# A nanobody on the strand face of a secreted protein

The surface this nanobody covers belongs to a small secreted protein. It consists mainly of β-strands, with a helical region alongside, and presents a mixture of aromatic, aliphatic, polar and charged side chains. Every structure here is computed, and every verdict on binding derives from those models rather than from measurement.

Target sequence: MTKLHTLMLTGCLLALSPLASAETVNLTNSADGANRDAGIAAVKKKLQDACTDRKGSPDAASFEVVFEKTSENPNVPKPYYVDGKMKCELPG

Starting nanobody: QVQLQESGGGLVQAGGSLRLSCAASGSIDEYNRMGWYRQAPGKQREFVAISGPWFNGSAGSVKGRFTISRDNAKNTVYLQMNSLEPEDTAVYYCNVRYGFIEYWGQGTQVTVSA

This is the structural model for those sequences.
Amino acid sequence: MTKLHTLMLTGCLLALSPLASAETVNLTNSADGANRDAGIAAVKKKLQDACTDRKGSPDAASFEVVFEKTSENPNVPKPYYVDGKMKCELPG
Amino acid sequence: QVQLQESGGGLVQAGGSLRLSCAASGSIDEYNRMGWYRQAPGKQREFVAISGPWFNGSAGSVKGRFTISRDNAKNTVYLQMNSLEPEDTAVYYCNVRYGFIEYWGQGTQVTVSA
Repeated sequence: MTKLHTLMLTGCLLALSPLASAETVNLTNSADGANRDAGIAAVKKKLQDACTDRKGSPDAASFEVVFEKTSENPNVPKPYYVDGKMKCELPG
Repeated sequence: QVQLQESGGGLVQAGGSLRLSCAASGSIDEYNRMGWYRQAPGKQREFVAISGPWFNGSAGSVKGRFTISRDNAKNTVYLQMNSLEPEDTAVYYCNVRYGFIEYWGQGTQVTVSA
């Protein structure tokens, strides 16, 4: 039964695989910026930090803008608003 | 510390209306943004609407049917949901953001029957 013991150990390792128990979630956040690029950089940083604070692996390529708006009022110092999402792979 | 309390959810037939409320207790900056996200079973949380210091906005899928408003004196945001469809069925979460600070409510269930 050495083959069964080896298979059970292999099966247990495969069943306990971090990838098999890992969870991918969408994190959301928002930011203001002086322009679009600044707003996007700010929200990406918030999402990446939120993911790593949860011990996750952020997928920066998954970032999407879900809502954005620009003020035409010259008295608004950061006239660009963005709400974005990014996938975060949690270790399960 | 800020606590958020959503209310106004429930069961409604398609074509009906509901009005959600979210009251923030505690001290928040006047430049806050209050908004709504929703999550249907088996789906990811998605943006619905936002009320900020100089703008309101909503997701394209609810534009024209949902209207966001707020009462700054009560630190309360409202979501008027008209012409509800079964696809609007979800838990609706209130969100408040200012600076680097973010708070979420516990959610209120909205169920739209055919």

Residues are numbered sequentially along each chain, without an antibody numbering scheme. Mutations always refer to the binder, and each round is compared with the incumbent, the best design so far.

In the starting model, the binder's F47, I50, W54 and F55 cover a patch around target F67 and Y81. Binder R33 pairs with target D32, binder R97 pairs with target D83, and binder F100 lies against target K46.

## Round 1: I50Y

The I50Y variant's predicted affinity sinks far below the incumbent's. In CDR2, I50 rests against the rings of target F67 and Y81, whereas the tyrosine variant cannot be placed reliably on the target. A long, rigid ring may be hard to accommodate here. The starting design stays.

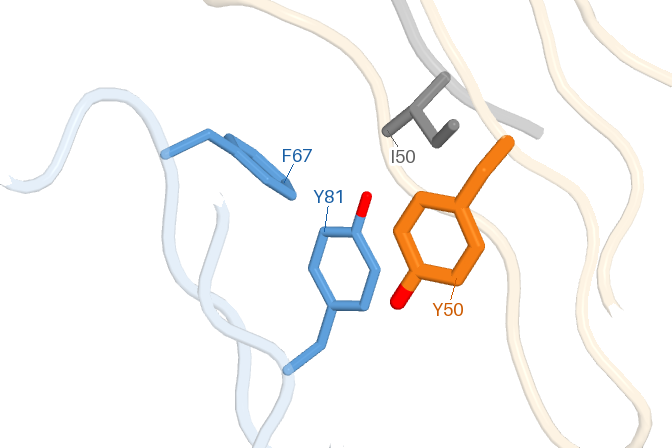
I50Y beside target F67 and Y81, with the old side chain in gray, the new one in orange and target residues in blue. These views use one predicted model apiece and draw its polar contacts as dashes; a bond that most other predictions lack is treated as absent in the text.

## Round 2: Y31F/N32D/I101L

Y31F/N32D/I101L seems to diminish affinity in the model. None of the original residues, in CDR1 and CDR3, touches the target consistently, and the variant's binding mode is uncertain. The contacts do not explain the loss, and the mutations are dropped.

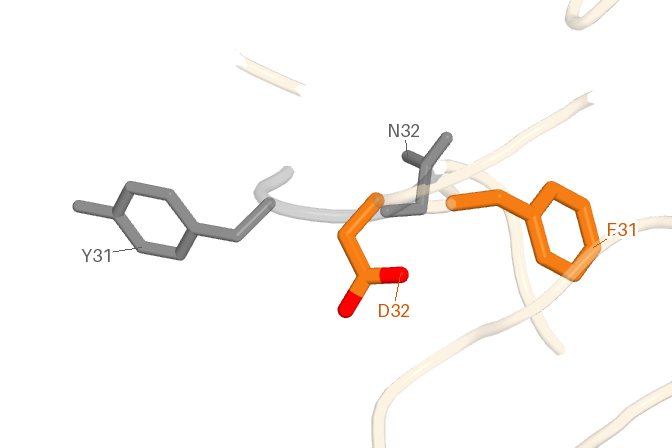
The N32D and Y31F sites, with no target residue near enough to draw.

## Round 3: E30S/W54R/F55V

When E30S/W54R/F55V is introduced, predicted binding declines. Binder E30 has no stable contact, but W54 spreads over target K69, T70, S71, P79 and Y81, while F55 meets target F67, K69 and Y81. The variant has no dependable docking position. Removing both CDR2 rings may cost too much buried surface, although no single mutation can be blamed. The incumbent stands.

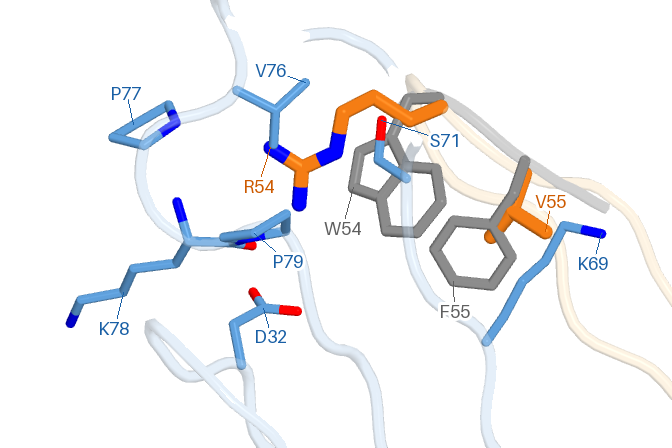
W54R and F55V laid onto the earlier pose, near target D32, K69, S71 and V76 through P79.

## Round 4: W54R/F55I/G99D

The W54R/F55I/G99D variant's computed affinity rises far above the incumbent's. The binder shifts, and its R54 gives up the tryptophan's broad contact for a salt bridge with target D32. Binder R33 leaves that aspartate for target D83, which loses its hydrogen bond to binder Y37. I55 retains the phenylalanine's partners, target F67, K69 and Y81. In CDR3, where G99 only grazed target K46, D99 forms a salt bridge and a backbone hydrogen bond with the target's own R54.

Complementary charges around a preserved nonpolar contact offer a plausible explanation. The credit belongs to the set, since W54R also appears in the unsuccessful round 3. All three mutations are carried forward.

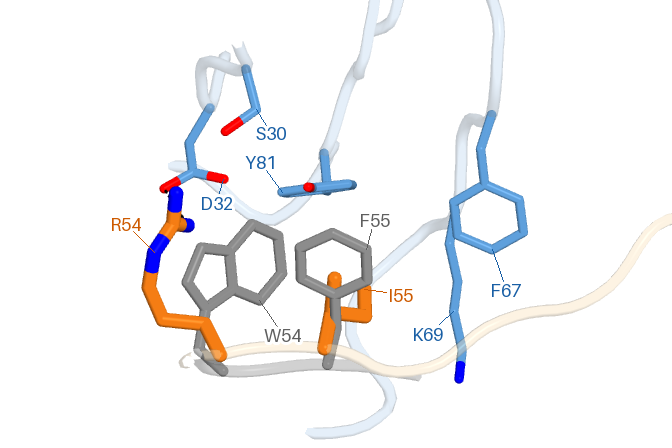
W54R and F55I, with the old binder laid onto the new pose, beside target S30, D32, F67, K69 and Y81.

## Round 5: I50D

I50D seems to diminish modelled affinity sharply. The isoleucine now touches target F67, and with aspartate the complex no longer settles into a trustworthy arrangement. A carboxylate here would probably be costly to strip of water and be repelled by nearby target D83. The mutation is rejected.

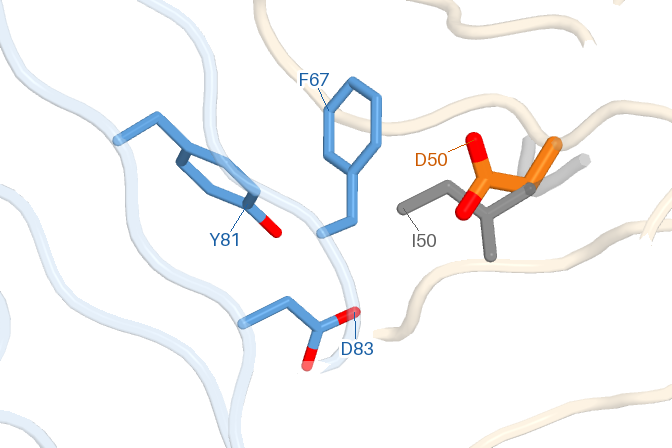
I50D with target F67, Y81 and D83.

## Round 6: R54F/N56E/R97Y

With R54F/N56E/R97Y in the incumbent, predicted binding declines steeply. Binder R54 and R97 supply salt bridges to target D32 and D83, respectively, and R97 also engages target T28 and N29. Binder N56 only brushes target F67 and K69. No reliable complex emerges for the variant. Removing two positive charges and adding a negative one plausibly suits these aspartates poorly, though the effects cannot be separated. Nothing is kept.

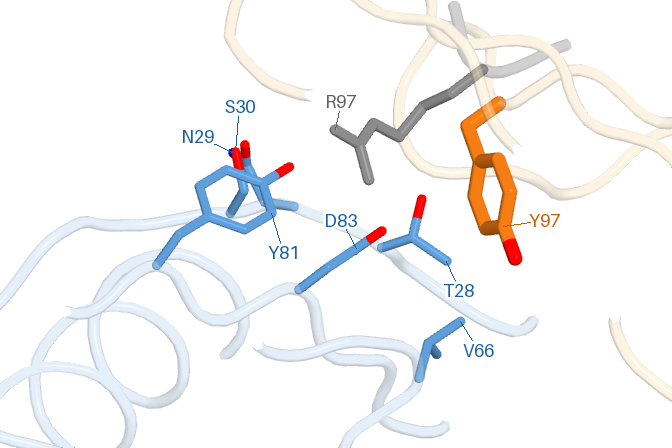
R97Y among target T28, N29, S30, V66, Y81 and D83.

## Round 7: I50R

The I50R variant's predicted affinity rises above the incumbent's. Arginine keeps the isoleucine's contact with target F67, lies against and hydrogen-bonds to target Y81, and forms a salt bridge with target D83. Elsewhere, binder E102 pairs with target K85, and binder R97 loses its hydrogen bond to target T28 but gains contact with target V66.

Arginine's flexible hydrocarbon stem can follow aromatic rings while its charged tip reaches an acid. Neither tyrosine nor aspartate offers that combination, which may explain their different outcomes. I50R joins the incumbent.

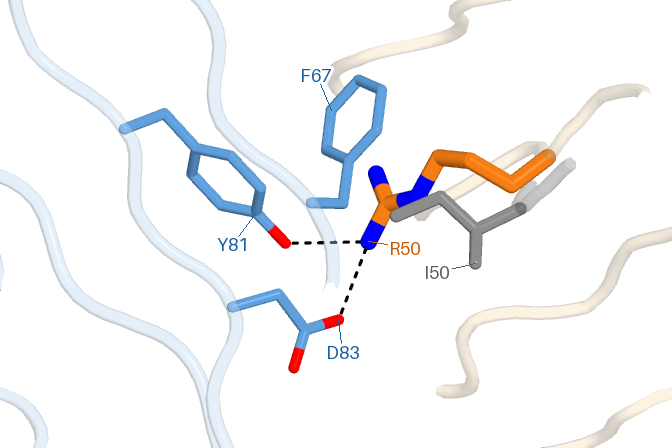
I50R with target F67, Y81 and D83.

## Round 8: R33G/D99Q/E102P

R33G/D99Q/E102P seems to cut computed affinity severely. G33 loses the arginine's contacts with target T28, N29 and D83, and P102 loses the salt bridge to target K85. Binder D99, by now only skimming target R54, becomes a glutamine that skims target V76. The pose moves, drawing binder R50 and I55 away from target F67. Glycine and proline may also disturb the backbone, but the cause is not isolated. The incumbent is unchanged.

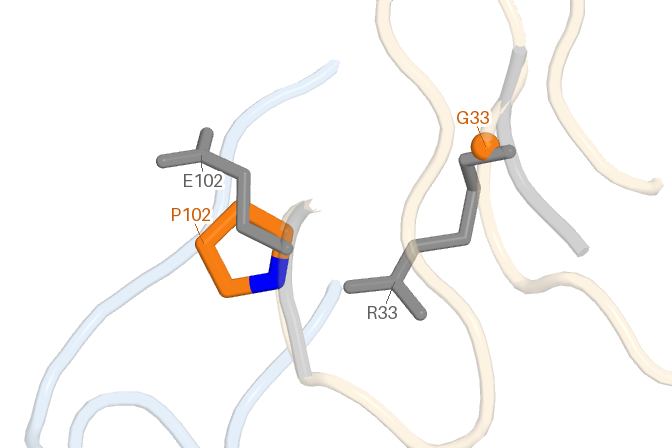
R33G and E102P, with the old binder laid onto the new pose and no target residue close enough to draw.

## Round 9: I55T

When I55T is introduced, binding is predicted to weaken greatly. Threonine still touches target Y81 and gains a hydrogen bond to target K69, but loses the isoleucine's packing against target F67 and K69. Both side chains are β-branched, so the comparison suggests that nonpolar bulk is worth more here than an added polar bond. I55 stays.

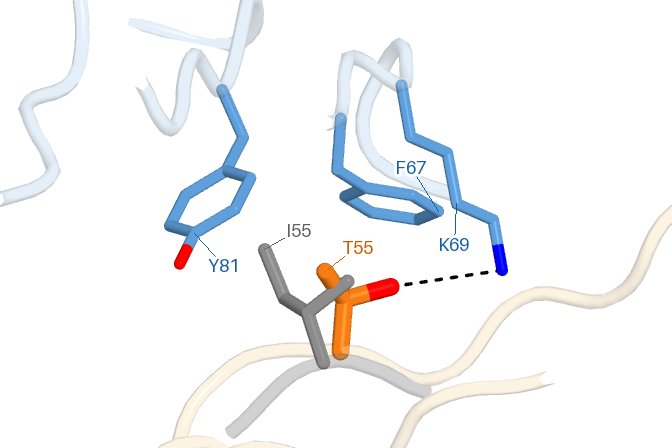
I55T with target F67, K69 and Y81.

## Round 10: R97Q

The R97Q variant's modelled affinity falls below the incumbent's. R97 rests against target T28 and V66. Glutamine retains T28 and hydrogen-bonds to its backbone, but no longer reaches V66. Binder E102 also comes to touch target T28. The shorter reach, or the loss of positive charge near target D83, may outweigh these additions. R97 is retained.

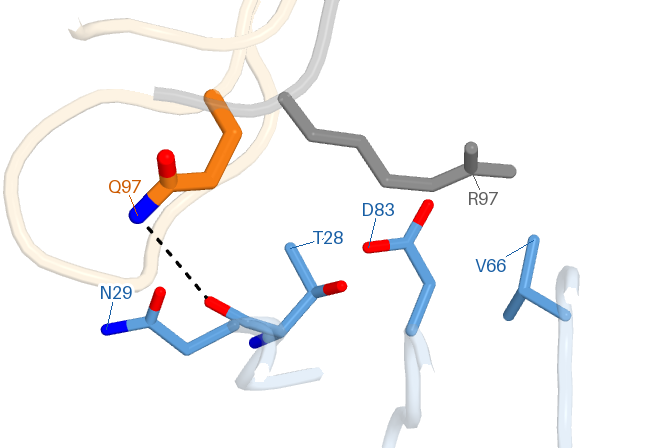
R97Q with target T28, N29, V66 and D83.

## Round 11: I55K/G57D/D99P

I55K/G57D/D99P seems to erode predicted affinity heavily. Binder G57 and D99 make only glancing contact with target F67 and R54, respectively, whereas I55 nestles among target F67, K69 and Y81. The variant's placement is unresolved. A lysine beside target K69 is a reasonable suspect, but the other mutations could alter loop shape. The set is discarded.

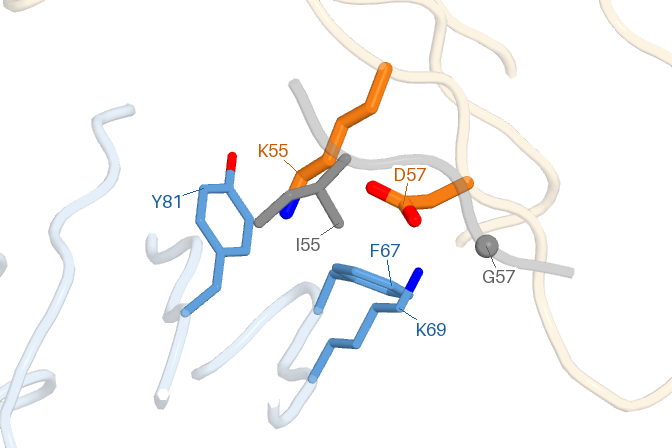
I55K and G57D near target F67, K69 and Y81.

## Round 12: F100N

On introducing F100N, computed binding drops markedly. In the incumbent, F100 lies against target N29 and the helical residues L47 and A50, while its backbone hydrogen-bonds to that of target T28. Asparagine preserves this bond, adds another to the same backbone and touches target L27, but loses the ring's packing. Binder D99 regains its salt bridge to target R54 as binder E102 loses its own to target K85. The new polar contacts apparently cannot replace hydrophobic contact with the helix. F100 remains.

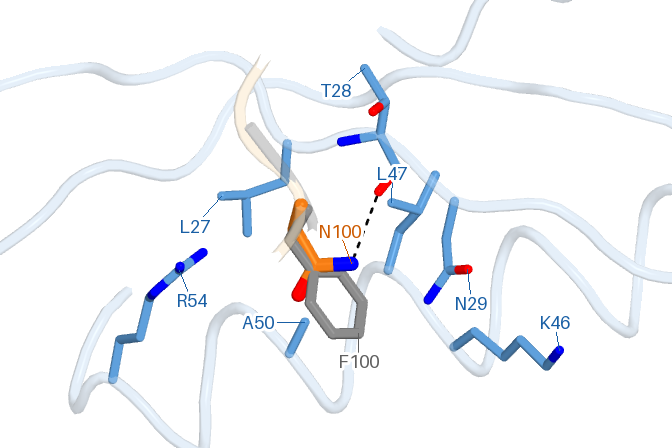
F100N among target L27, T28, N29, K46, L47, A50 and R54.

## Round 13: G57A/R97G/F100H

The G57A/R97G/F100H variant's expected affinity lies far below the incumbent's. A57 makes firmer contact with target F67 than glycine does, but G97 loses target V66 and scarcely reaches target T28. H100 hydrogen-bonds to the backbone of target T28 while giving up target N29, L47 and A50. Binder F47 and R50 also lose packing against target F67 and Y81, respectively. The result agrees with rounds 10 and 12, without showing each mutation's share. None is adopted.

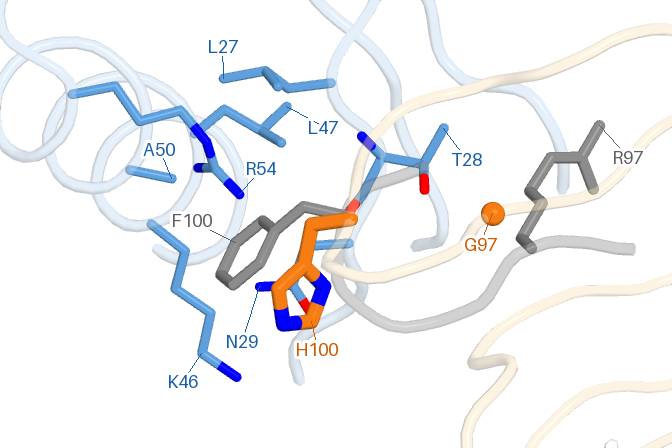
F100H and R97G with target L27, T28, N29, K46, L47, A50 and R54.

## Round 14: N56R

N56R seems to lower modelled affinity substantially. Binder N56 has a backbone hydrogen bond with target K69, and the arginine variant yields no convincing complex. Repulsion from that lysine or a change in CDR2 shape is possible, but the contacts do not settle the matter. N56 is kept.

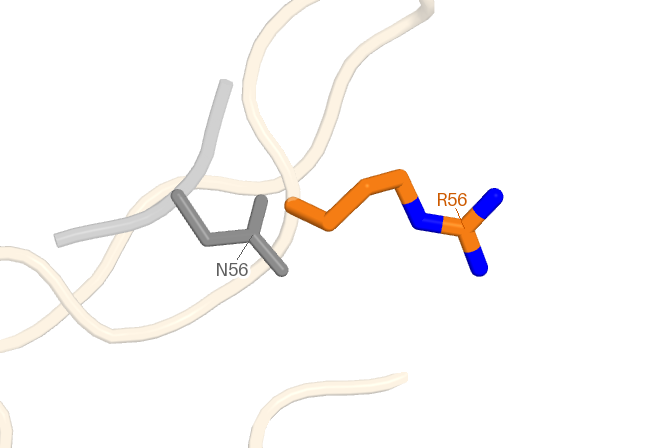
The N56R site, with no target residue near enough to draw.

## Round 15: I55E

When I55E enters the incumbent, predicted binding deteriorates sharply. Isoleucine's fit against target F67, K69 and Y81 gives way to an ill-defined binding mode. Although glutamate could in principle pair with the lysine, this site appears to favor a nonpolar occupant, as the threonine and lysine variants also suggest. The incumbent holds.

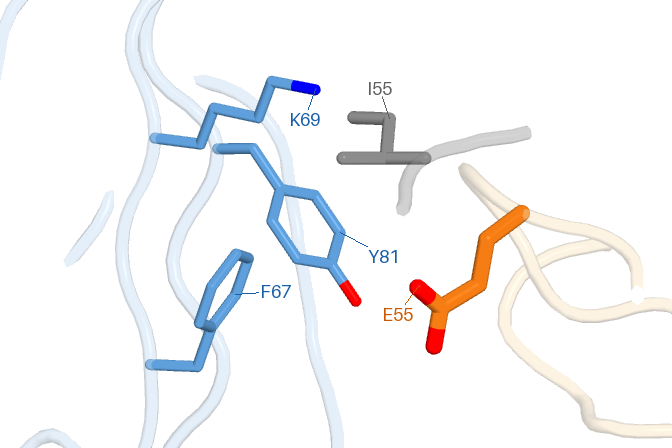
I55E with target F67, K69 and Y81.

## Round 16: R33H

The R33H variant's computed affinity sinks well below the incumbent's, a large loss. Histidine trades the arginine's contacts with target T28, N29 and D83 for a hydrogen bond to target Y81. Binder R97 takes up those abandoned partners, but binder R50 loses its packing against target F67 and Y81 and its hydrogen bond to the latter. The ring may be interfering with its neighbor. The mutation is set aside.

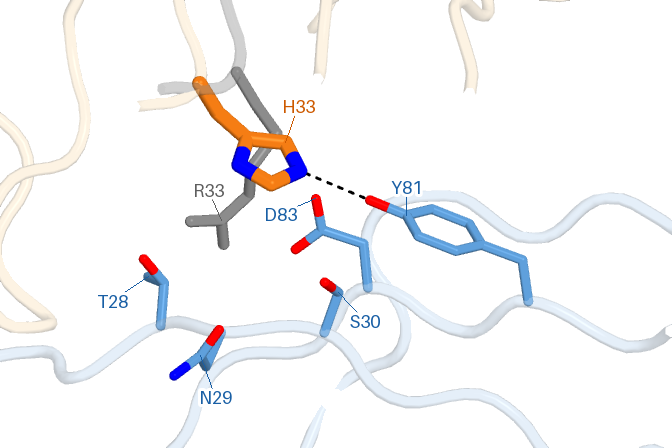
R33H with target T28, N29, S30, Y81 and D83.

## Round 17: R33A

R33A seems to leave predicted affinity about intact. Alanine makes no lasting contact, giving up target T28, N29 and D83, but binder R97 gains a hydrogen bond to target T28 and touches N29 while releasing V66. Binder F47 picks up target V66. Binder R50 loses target Y81 yet, unlike in the histidine variant, keeps F67.

R33's contacts therefore look replaceable. The histidine penalty may reflect intrusion, and the loss in round 8 may arise from glycine's flexibility or the accompanying mutations. Without a clear gain, the incumbent remains.

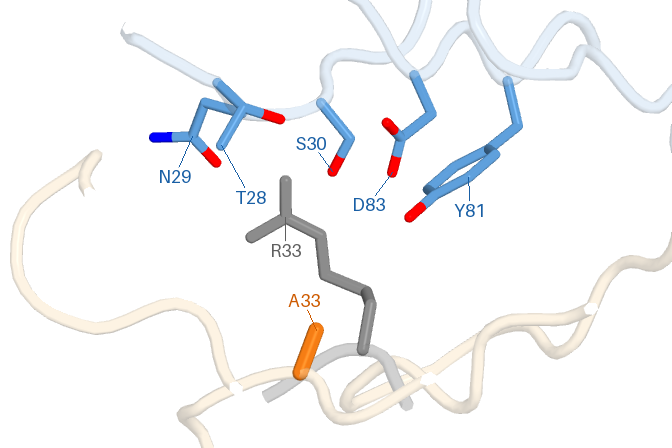
R33A with target T28, N29, S30, Y81 and D83.

## The resulting design

The best design is that of round 7, carrying I50R/W54R/F55I/G99D. It is predicted to bind far better than the starting nanobody, and its interface is modelled with confidence.

Final nanobody: QVQLQESGGGLVQAGGSLRLSCAASGSIDEYNRMGWYRQAPGKQREFVARSGPRINGSAGSVKGRFTISRDNAKNTVYLQMNSLEPEDTAVYYCNVRYDFIEYWGQGTQVTVSA

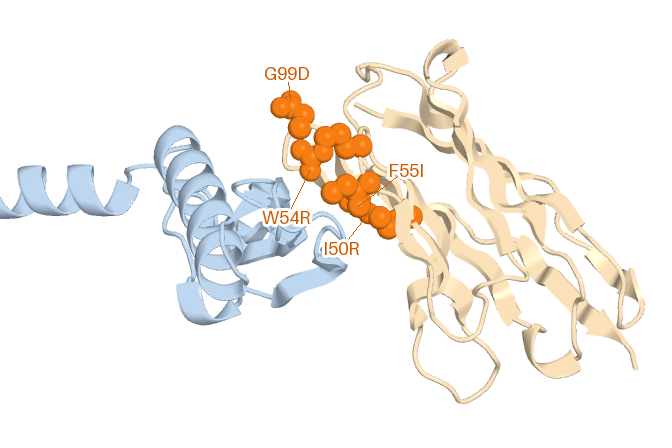
The whole final complex, with the target in pale blue, the binder in pale orange and side chains that differ from the start as orange spheres.

## What this target wants from a binder

The predictions favor two hydrophobic anchors. Binder position 55 wants a substantial nonpolar side chain, such as isoleucine, against target F67, K69 and Y81, with binder F47 also covering F67. Position 100 wants a hydrophobic ring against target L47 and A50.

Around these anchors, the models favor long, positive side chains. Binder R50 spans the aromatic patch to reach target D83, and binder R97 lies across target T28 and V66. Binder R54 pairs with target D32 and binder E102 with target K85, although neither is tested alone. Binder D99 arrives with the largest gain but has little contact in the final model.

The predictions argue against polar or charged replacements at binder position 55, small polar residues at 100, aspartate or tyrosine at 50, shortening R97, arginine at 56 and histidine at 33, where alanine is tolerated. On this surface, an extra hydrogen bond is not expected to repay the loss of a well-fitted hydrophobic contact.